A phenylalanine on a loop between two helical stretches is the most distinctive residue of this site, which belongs to an RNA-binding protein from Eubacteriales, or possibly one domain of it.

The target sequence: MSFQRGCVVRSTAGRDKGRLLAVTAVTSNGVEVCDGKERKLLRPKIKNPKHLEPTSLRVTQEELAFDSRLRRALRRLEDETASL

The starting design, a 65-residue minibinder: GIDVENPTEEQDAVLFEALGTNPELRRAQDRFFESLSKGGPAEKARLTRHYKEVMLEILEAKAAQ

The predicted pose of the binder on its target:
């Protein structure tokens, strides 16, 4: 599965290791990600794709529109993946 | 003042609703997100500033009602 806008990924390195992040763009310099909290949509973080684990999870374009919507979506997805 | 980078929940709701009814906001946001993958630093800075300005105008107009 390749990275594209709207994909949800899990960080495997750095301060955000283990967290779900949404891909906002894929560039020649890396994958831009946000969580609507530490990595806000106005200031995405560029991460090396080697430090990202893809998932089958997605966020909608609506959820990528604003930090509050994205934060809620990722929190819900975190809860769903941790519920066992 | 109004901080568009850290909007309140009420301000977020106003902006979210405006995405459906305000073409200037939709266009500014679309161009900002496109700049993340395509534009250079100067273009990204310009589009970021414009996007913030449009959001601020909407929130100021709402607050005046």
């Amino acid at each position: 599965m390749s990275f594209q806008r709207g994909c949800v990924v899990r960080s495997t390195a750095g301060r955000d290791k283990g967290r779900l992040l949404a891909v906002t763009a894929v560039t020649s310099n890396g994958v831009e990600v946000c969580d609507g909290k530490e990595r806000k949509l106005l200031r995405p973080k560029i991460k090396n794709p080697k430090h990202l684990e893809p998932t089958s999870l997605r966020v909608t374009q609506e959820e990528l529109a604003f930090d509050s919507r994205l934060r809620r979506a990722l929190r819900r997805l975190e809860d769903e993946t941790a519920s066992l | 003042g109004i901080d568009v980078e850290n909007p309140t929940e009420e301000q977020d709701a106003v902006l979210f609703e405006a995405l459906g009814t305000n073409p200037e906001l939709r266009r500014a946001q679309d161009r900002f997100f496109e700049s993340l993958s395509k534009g250079g630093p100067a273009e990204k800075a310009r589009l970021t500033r414009h996007y913030k300005e449009v959001m601020l105008e909407i929130l100021e107009a709402k607050a005046a009602q």

All structures and binding effects described here are computed, and would need confirming by experiment. The starting design has no reliably predicted place on the target. Each candidate edits the working design, meaning the best binder so far, and is compared with it. Edits carry forward only when the candidate becomes the working design.

May I ask whether leucine in place of Pro7 is bad news for binding?

Prediction: No, it is very good news. The binder now settles into a definite position, with Leu7, in its opening loop, against target Phe66. Leucine may help by covering that ring, or by freeing a backbone that proline constrains. This candidate becomes the working design.

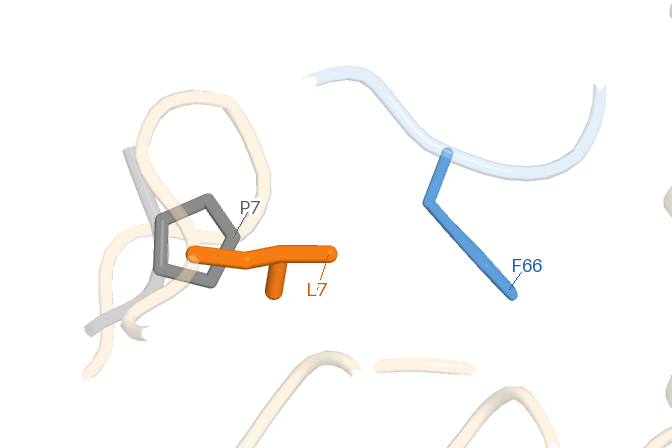
Leucine (orange) in place of Pro7 (gray) is shown with target Phe66 (blue). Only one of the repeated predictions is pictured each time, with dashes for its possible hydrogen bonds; only those that persist from model to model count as bonds in the text.

Should serine in place of Asp12 be avoided?

Prediction: In this design, yes; binding drops sharply. Asp12, on the binder's first helix, hydrogen-bonds to target Ser68 and forms a salt bridge with target Arg69. With serine, the binder cannot be placed reliably, which suggests that it depends on those links at this stage.

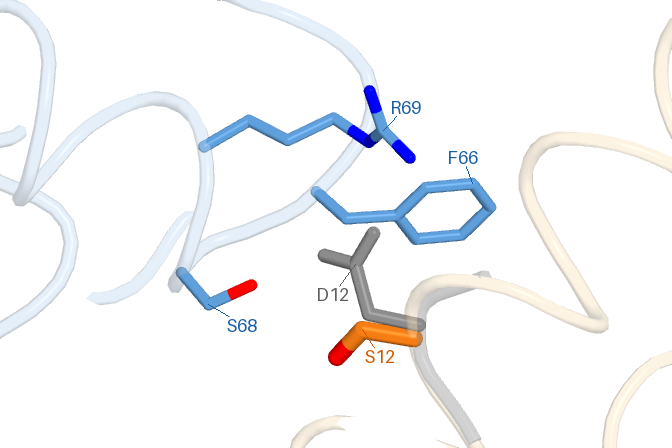
Serine in place of Asp12 is overlaid on the earlier pose, with target Ser68 and Arg69.

Does the binder bind more tightly with phenylalanine in place of Leu19, leucine in place of Gln29, tyrosine in place of Phe32 and methionine in place of Lys44?

Prediction: No, binding is weaker. Binder Phe19 reaches more of the surface around target Phe66, and binder Tyr32 hydrogen-bonds to the backbone of target Leu41. However, position 29 loses its hydrogen bond to target Ala65, position 44 no longer grazes target Glu32, and binder Leu7 leaves target Phe66. No single edit can be blamed.

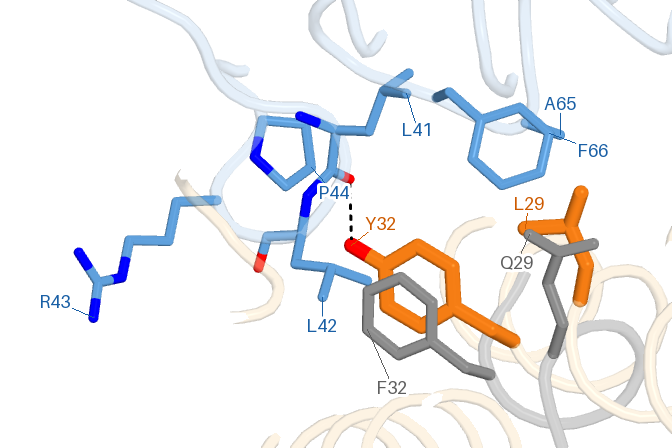
Tyrosine in place of Phe32 and leucine in place of Gln29 appear with target Leu41, Leu42 and Ala65.

If we swap in only phenylalanine in place of Leu19, does the binder hold on any differently?

Prediction: Yes, it loses much of its hold. Either side chain reaches target Phe66 from the first helix, but with the ring, binder Leu7 loses that same partner and binder Phe16 loses target Ala65. The extra bulk probably displaces its neighbors.

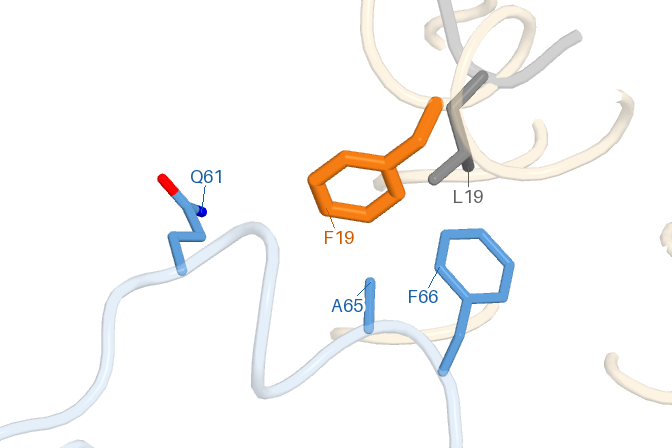
Phenylalanine in place of Leu19 appears with target Gln61, Ala65 and Phe66.

Does arginine in place of Leu36 do anything to binding at all?

Prediction: Yes, it strengthens it greatly. Leu36, on the binder's second helix, rests against target Pro44. Arginine instead lies along target Glu32 and forms a salt bridge with it, so reach and positive charge together likely explain the gain. This candidate becomes the working design.

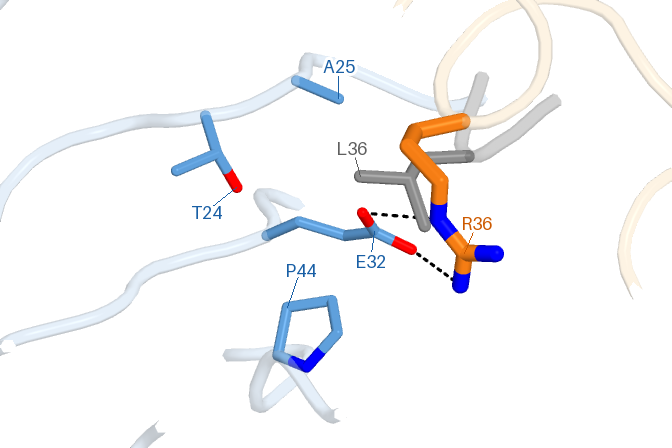
Arginine in place of Leu36 appears with target Glu32 and Pro44.

Is aspartate in place of Glu9 bad news for binding?

Prediction: No, neither good nor bad. Glu9, on the binder's first helix, pairs with target Arg72, whereas the shorter aspartate only brushes target Ser68 and Arg71. That salt bridge seems dispensable.

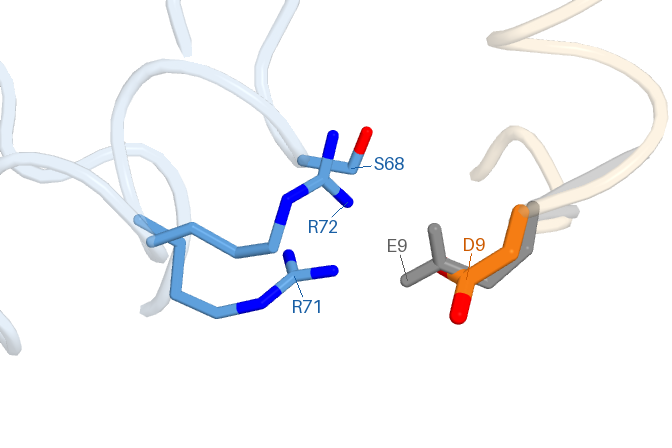
Aspartate in place of Glu9 appears with target Ser68, Arg71 and Arg72.

Should we avoid combining glutamate in place of Asp12, alanine in place of Gln29, alanine in place of Gly39 and arginine in place of Lys62?

Prediction: Yes, binding drops. Binder Glu12 keeps a hydrogen bond to the backbone of target Ser68, but loses those links that aspartate makes to the serine's side chain and to target Arg69. Binder Ala29 gives up the bond to target Ala65. Positions 39 and 62 make no lasting contact, so the lost polar links are the likelier cause, despite a new salt bridge from binder Lys44 to target Glu32.

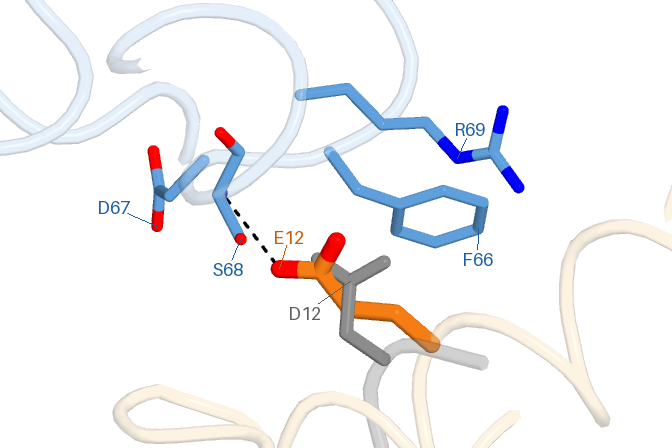
Glutamate in place of Asp12 appears with target Phe66, Ser68 and Arg69.

Is binding tighter with arginine in place of Glu5, leucine in place of Ala13, leucine in place of Phe16 and isoleucine in place of Leu19?

Prediction: No, it is weaker. In the binder's opening loop, position 5 trades a salt bridge with target Arg43 for a like charge beside it. Binder Leu16 covers less target surface than the ring, and binder Asp12 loses its salt bridge. Any of these may contribute, while binder Ile19 still meets target Phe66 and binder Leu13 has no regular partner.

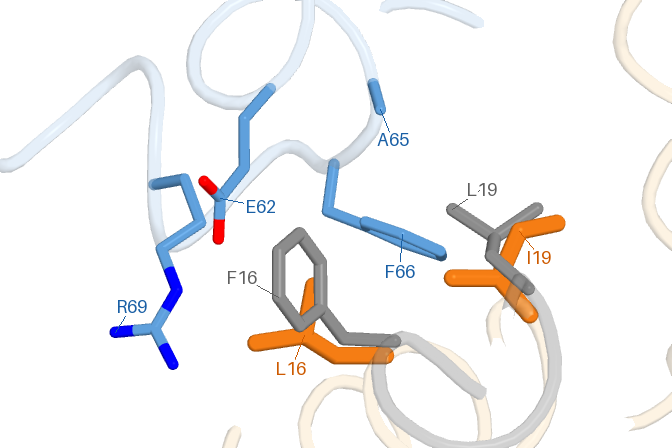
Leucine in place of Phe16 and isoleucine in place of Leu19 appear with target Phe66 and Arg69.

With aspartate in place of Phe16, does the binder hold on any differently?

Prediction: Yes, its hold is far weaker. From the binder's first helix, Phe16 spreads across target Glu62, Ala65, Phe66 and Arg69. Aspartate keeps only Arg69, forming a salt bridge, while binder Glu5 and Asp12 lose theirs. A charge pair appears to be a poor substitute for broad packing here.

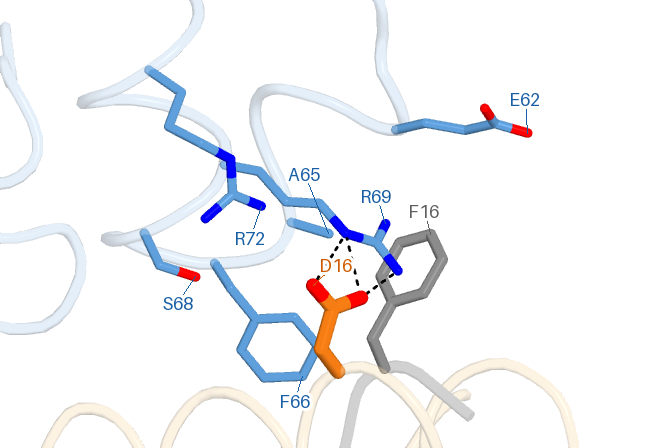
Aspartate in place of Phe16 appears with target Glu62, Ala65, Phe66 and Arg69.

Do phenylalanine in place of Leu7, aspartate in place of Phe16, isoleucine in place of Leu19 and glutamate in place of Arg36 together do anything to binding?

Prediction: Yes, they weaken it severely, leaving no dependable bound structure. The side chains around target Phe66 change, and an acid replaces the partner of target Glu32, inviting repulsion. Aspartate at 16 is already very costly alone, so the others' share is unknown.

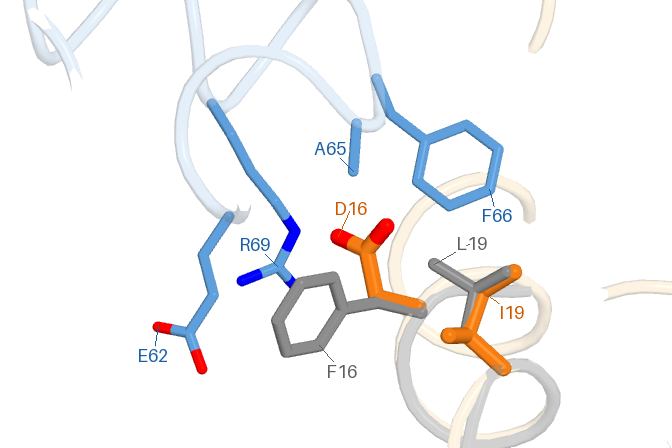
Aspartate in place of Phe16 and isoleucine in place of Leu19 are overlaid on the earlier pose, with target Phe66 and Arg69.

Would glutamate in place of Ser37 be bad news?

Prediction: No, neither good nor bad. Ser37, on the binder's second helix, skims the target strand from Ala25 to Thr27. The longer glutamate rests against target Ala25, without evident benefit.

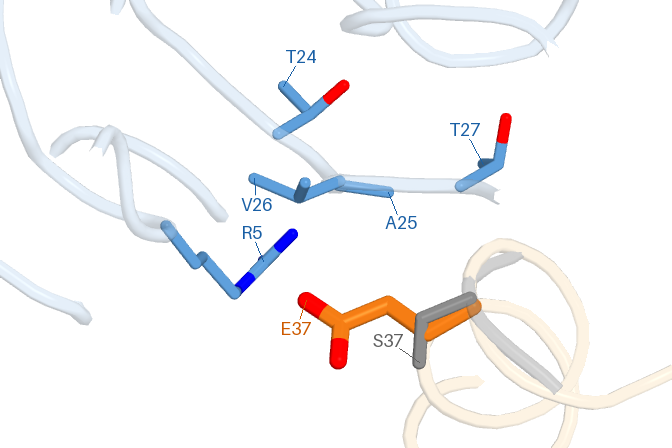
Glutamate in place of Ser37 appears with target Ala25, Val26 and Thr27.

Should a candidate with glutamine in place of Glu5, phenylalanine in place of Leu15, isoleucine in place of Ser37 and methionine in place of Lys52 be avoided?

Prediction: Yes, binding drops steeply. Binder Gln5 gains a backbone hydrogen bond to target Lys40 but loses the salt bridge with target Arg43. The other edited positions largely keep their partners, including target Phe66 for 15 and target Leu42 for 52. Elsewhere some packing is gained, but binder Phe16 leaves target Ala65 and binder Met55 leaves target Leu42. Both lost charge and shifted packing could matter.

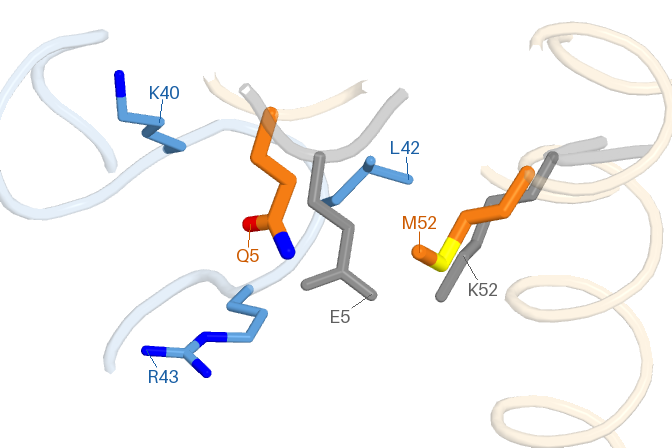
Glutamine in place of Glu5 and methionine in place of Lys52 appear with target Lys40, Leu42 and Arg43.

With just leucine in place of Phe16, does the candidate bind more tightly than the working design?

Prediction: No, binding is weaker. Leucine retains target Phe66 and Arg69 but falls short of target Glu62 and Ala65. It costs less than aspartate, suggesting that both nonpolar character and size count.

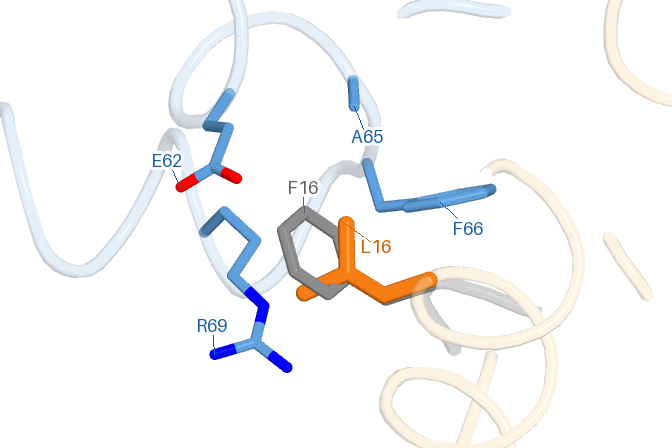
Leucine in place of Phe16 appears with target Glu62, Ala65, Phe66 and Arg69.

If we put histidine in place of Phe32, does the binder hold on any differently?

Prediction: Not really; it is much as before. Phe32, on the binder's second helix, leans on target Leu42, while the more polar histidine only grazes target Leu41 and Leu42. Close packing from this position seems not to be essential.

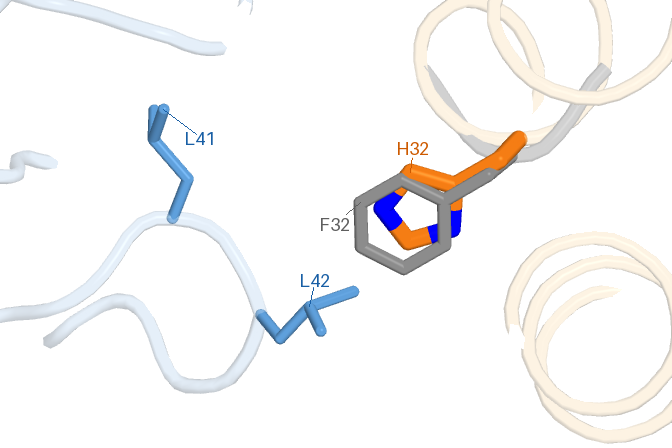
Histidine in place of Phe32 appears with target Leu41 and Leu42.

Does leucine in place of Gln29, alone, do anything to binding?

Prediction: Yes, it weakens it greatly. Gln29, on the binder's second helix, hydrogen-bonds to the backbone of target Ala65, which a leucine side chain cannot do. Binder Tyr51 takes up a bond there, but binder Phe16 and Met55 lose contacts. Glutamine may therefore help seat the whole binder.

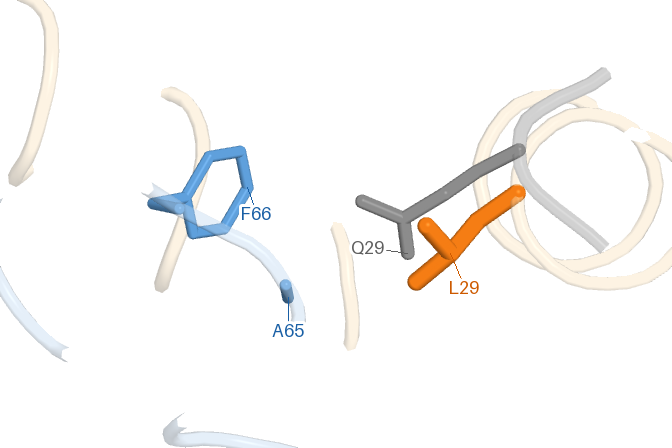
Leucine in place of Gln29 appears with target Ala65 and Phe66.

May I ask whether aspartate in place of Glu9, serine in place of Asp12, tyrosine in place of Val14 and glutamate in place of Ser37 are bad news together?

Prediction: No, they are good news. Binder Asp9 forms a salt bridge with target Arg71, replacing the one to Arg72, and binder Glu37 rests on target Ala25 and hydrogen-bonds to the backbone of target Val26. Binder Ser12 gives up aspartate's links, and binder Tyr14 makes no lasting contact.

The contacts do not fully explain the gain, since the edits at 9 and 37 are neutral alone and serine at 12 is very harmful in an earlier design. Perhaps the anchor added since then, binder Arg36, makes that loss affordable. This candidate becomes the working design.

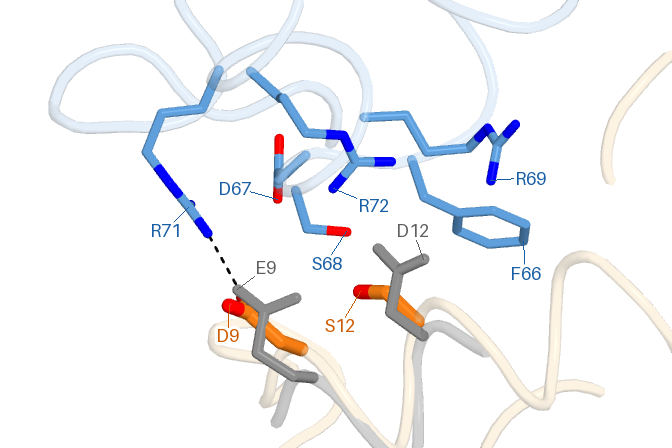
Serine in place of Asp12 and aspartate in place of Glu9 appear with target Ser68, Arg69, Arg71 and Arg72.

Should we avoid combining tryptophan in place of Glu5, tryptophan in place of Leu15, phenylalanine in place of Leu19 and methionine in place of Phe32?

Prediction: Yes, binding falls sharply, and the binder's position becomes uncertain. The edits remove the acid paired with target Arg43 and the ring against target Leu41 and Leu42, and enlarge side chains beside target Phe66. Crowding is plausible, given the effect of phenylalanine at 19 alone.

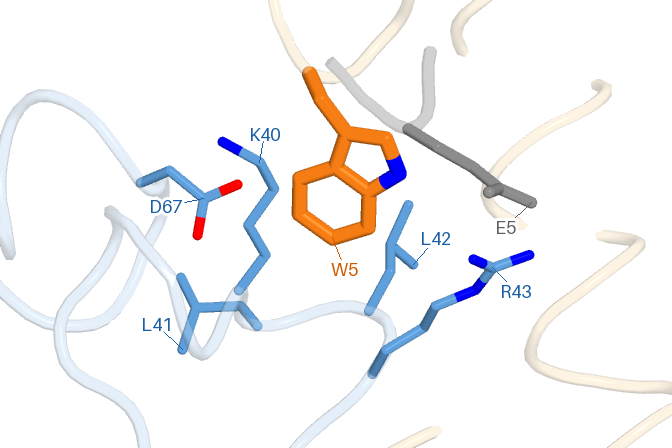
Tryptophan in place of Glu5 is overlaid on the earlier pose, with target Leu42 and Arg43.

Does tyrosine in place of Arg36 give tighter binding than the working design?

Prediction: No, binding is far weaker, and no convincing complex emerges. Tyrosine is large but uncharged, so losing the salt bridge to target Glu32 is the likely cause.

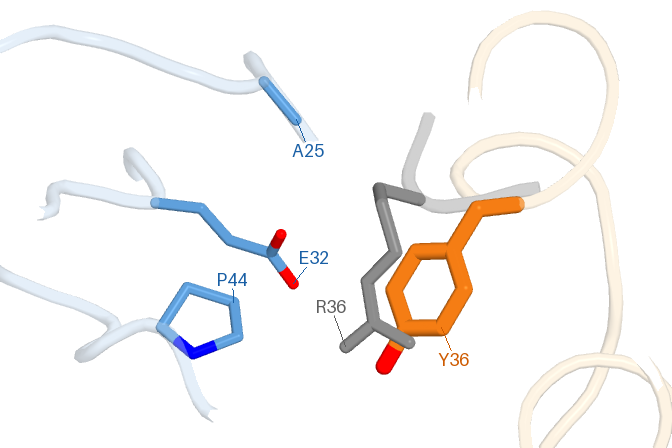
Tyrosine in place of Arg36 is overlaid on the earlier pose, with target Glu32 and Pro44.

The best design overall carries Leu7, Asp9, Ser12, Tyr14, Arg36 and Glu37. It has a confidently modelled interface and is predicted to bind far better than the start.

Its sequence: GIDVENLTDEQSAYLFEALGTNPELRRAQDRFFESREKGGPAEKARLTRHYKEVMLEILEAKAAQ

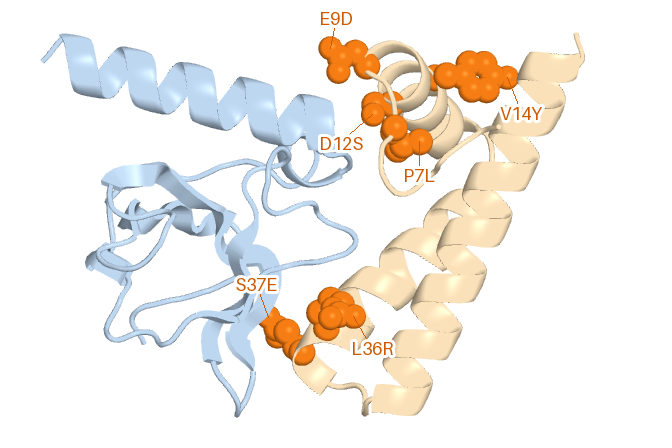
The final complex shows the target in pale blue and the binder in pale orange, with side chains that differ from the start as orange spheres.

What does this target want from a binder?

The predictions favor a fitted nonpolar cover for target Phe66, made of binder leucines at 7, 15 and 19 and a broad phenylalanine at 16. They also favor two polar anchors: glutamine at 29 for the backbone of target Ala65, and arginine at 36 for target Glu32.

Acids at binder positions 5 and 9 complement target Arg43 and Arg71, and glutamate at 37 reaches the target's strand, though the case for each rests on combined edits. Binder Phe32, Tyr51, Lys52 and Met55 surround target Leu42, with histidine tolerated at 32. The need for aspartate at 12 appears to depend on the rest of the design.

The predictions argue against a ring at 19, a smaller or acidic side chain at 16, a nonpolar one at 29, and any loss of positive charge at 36.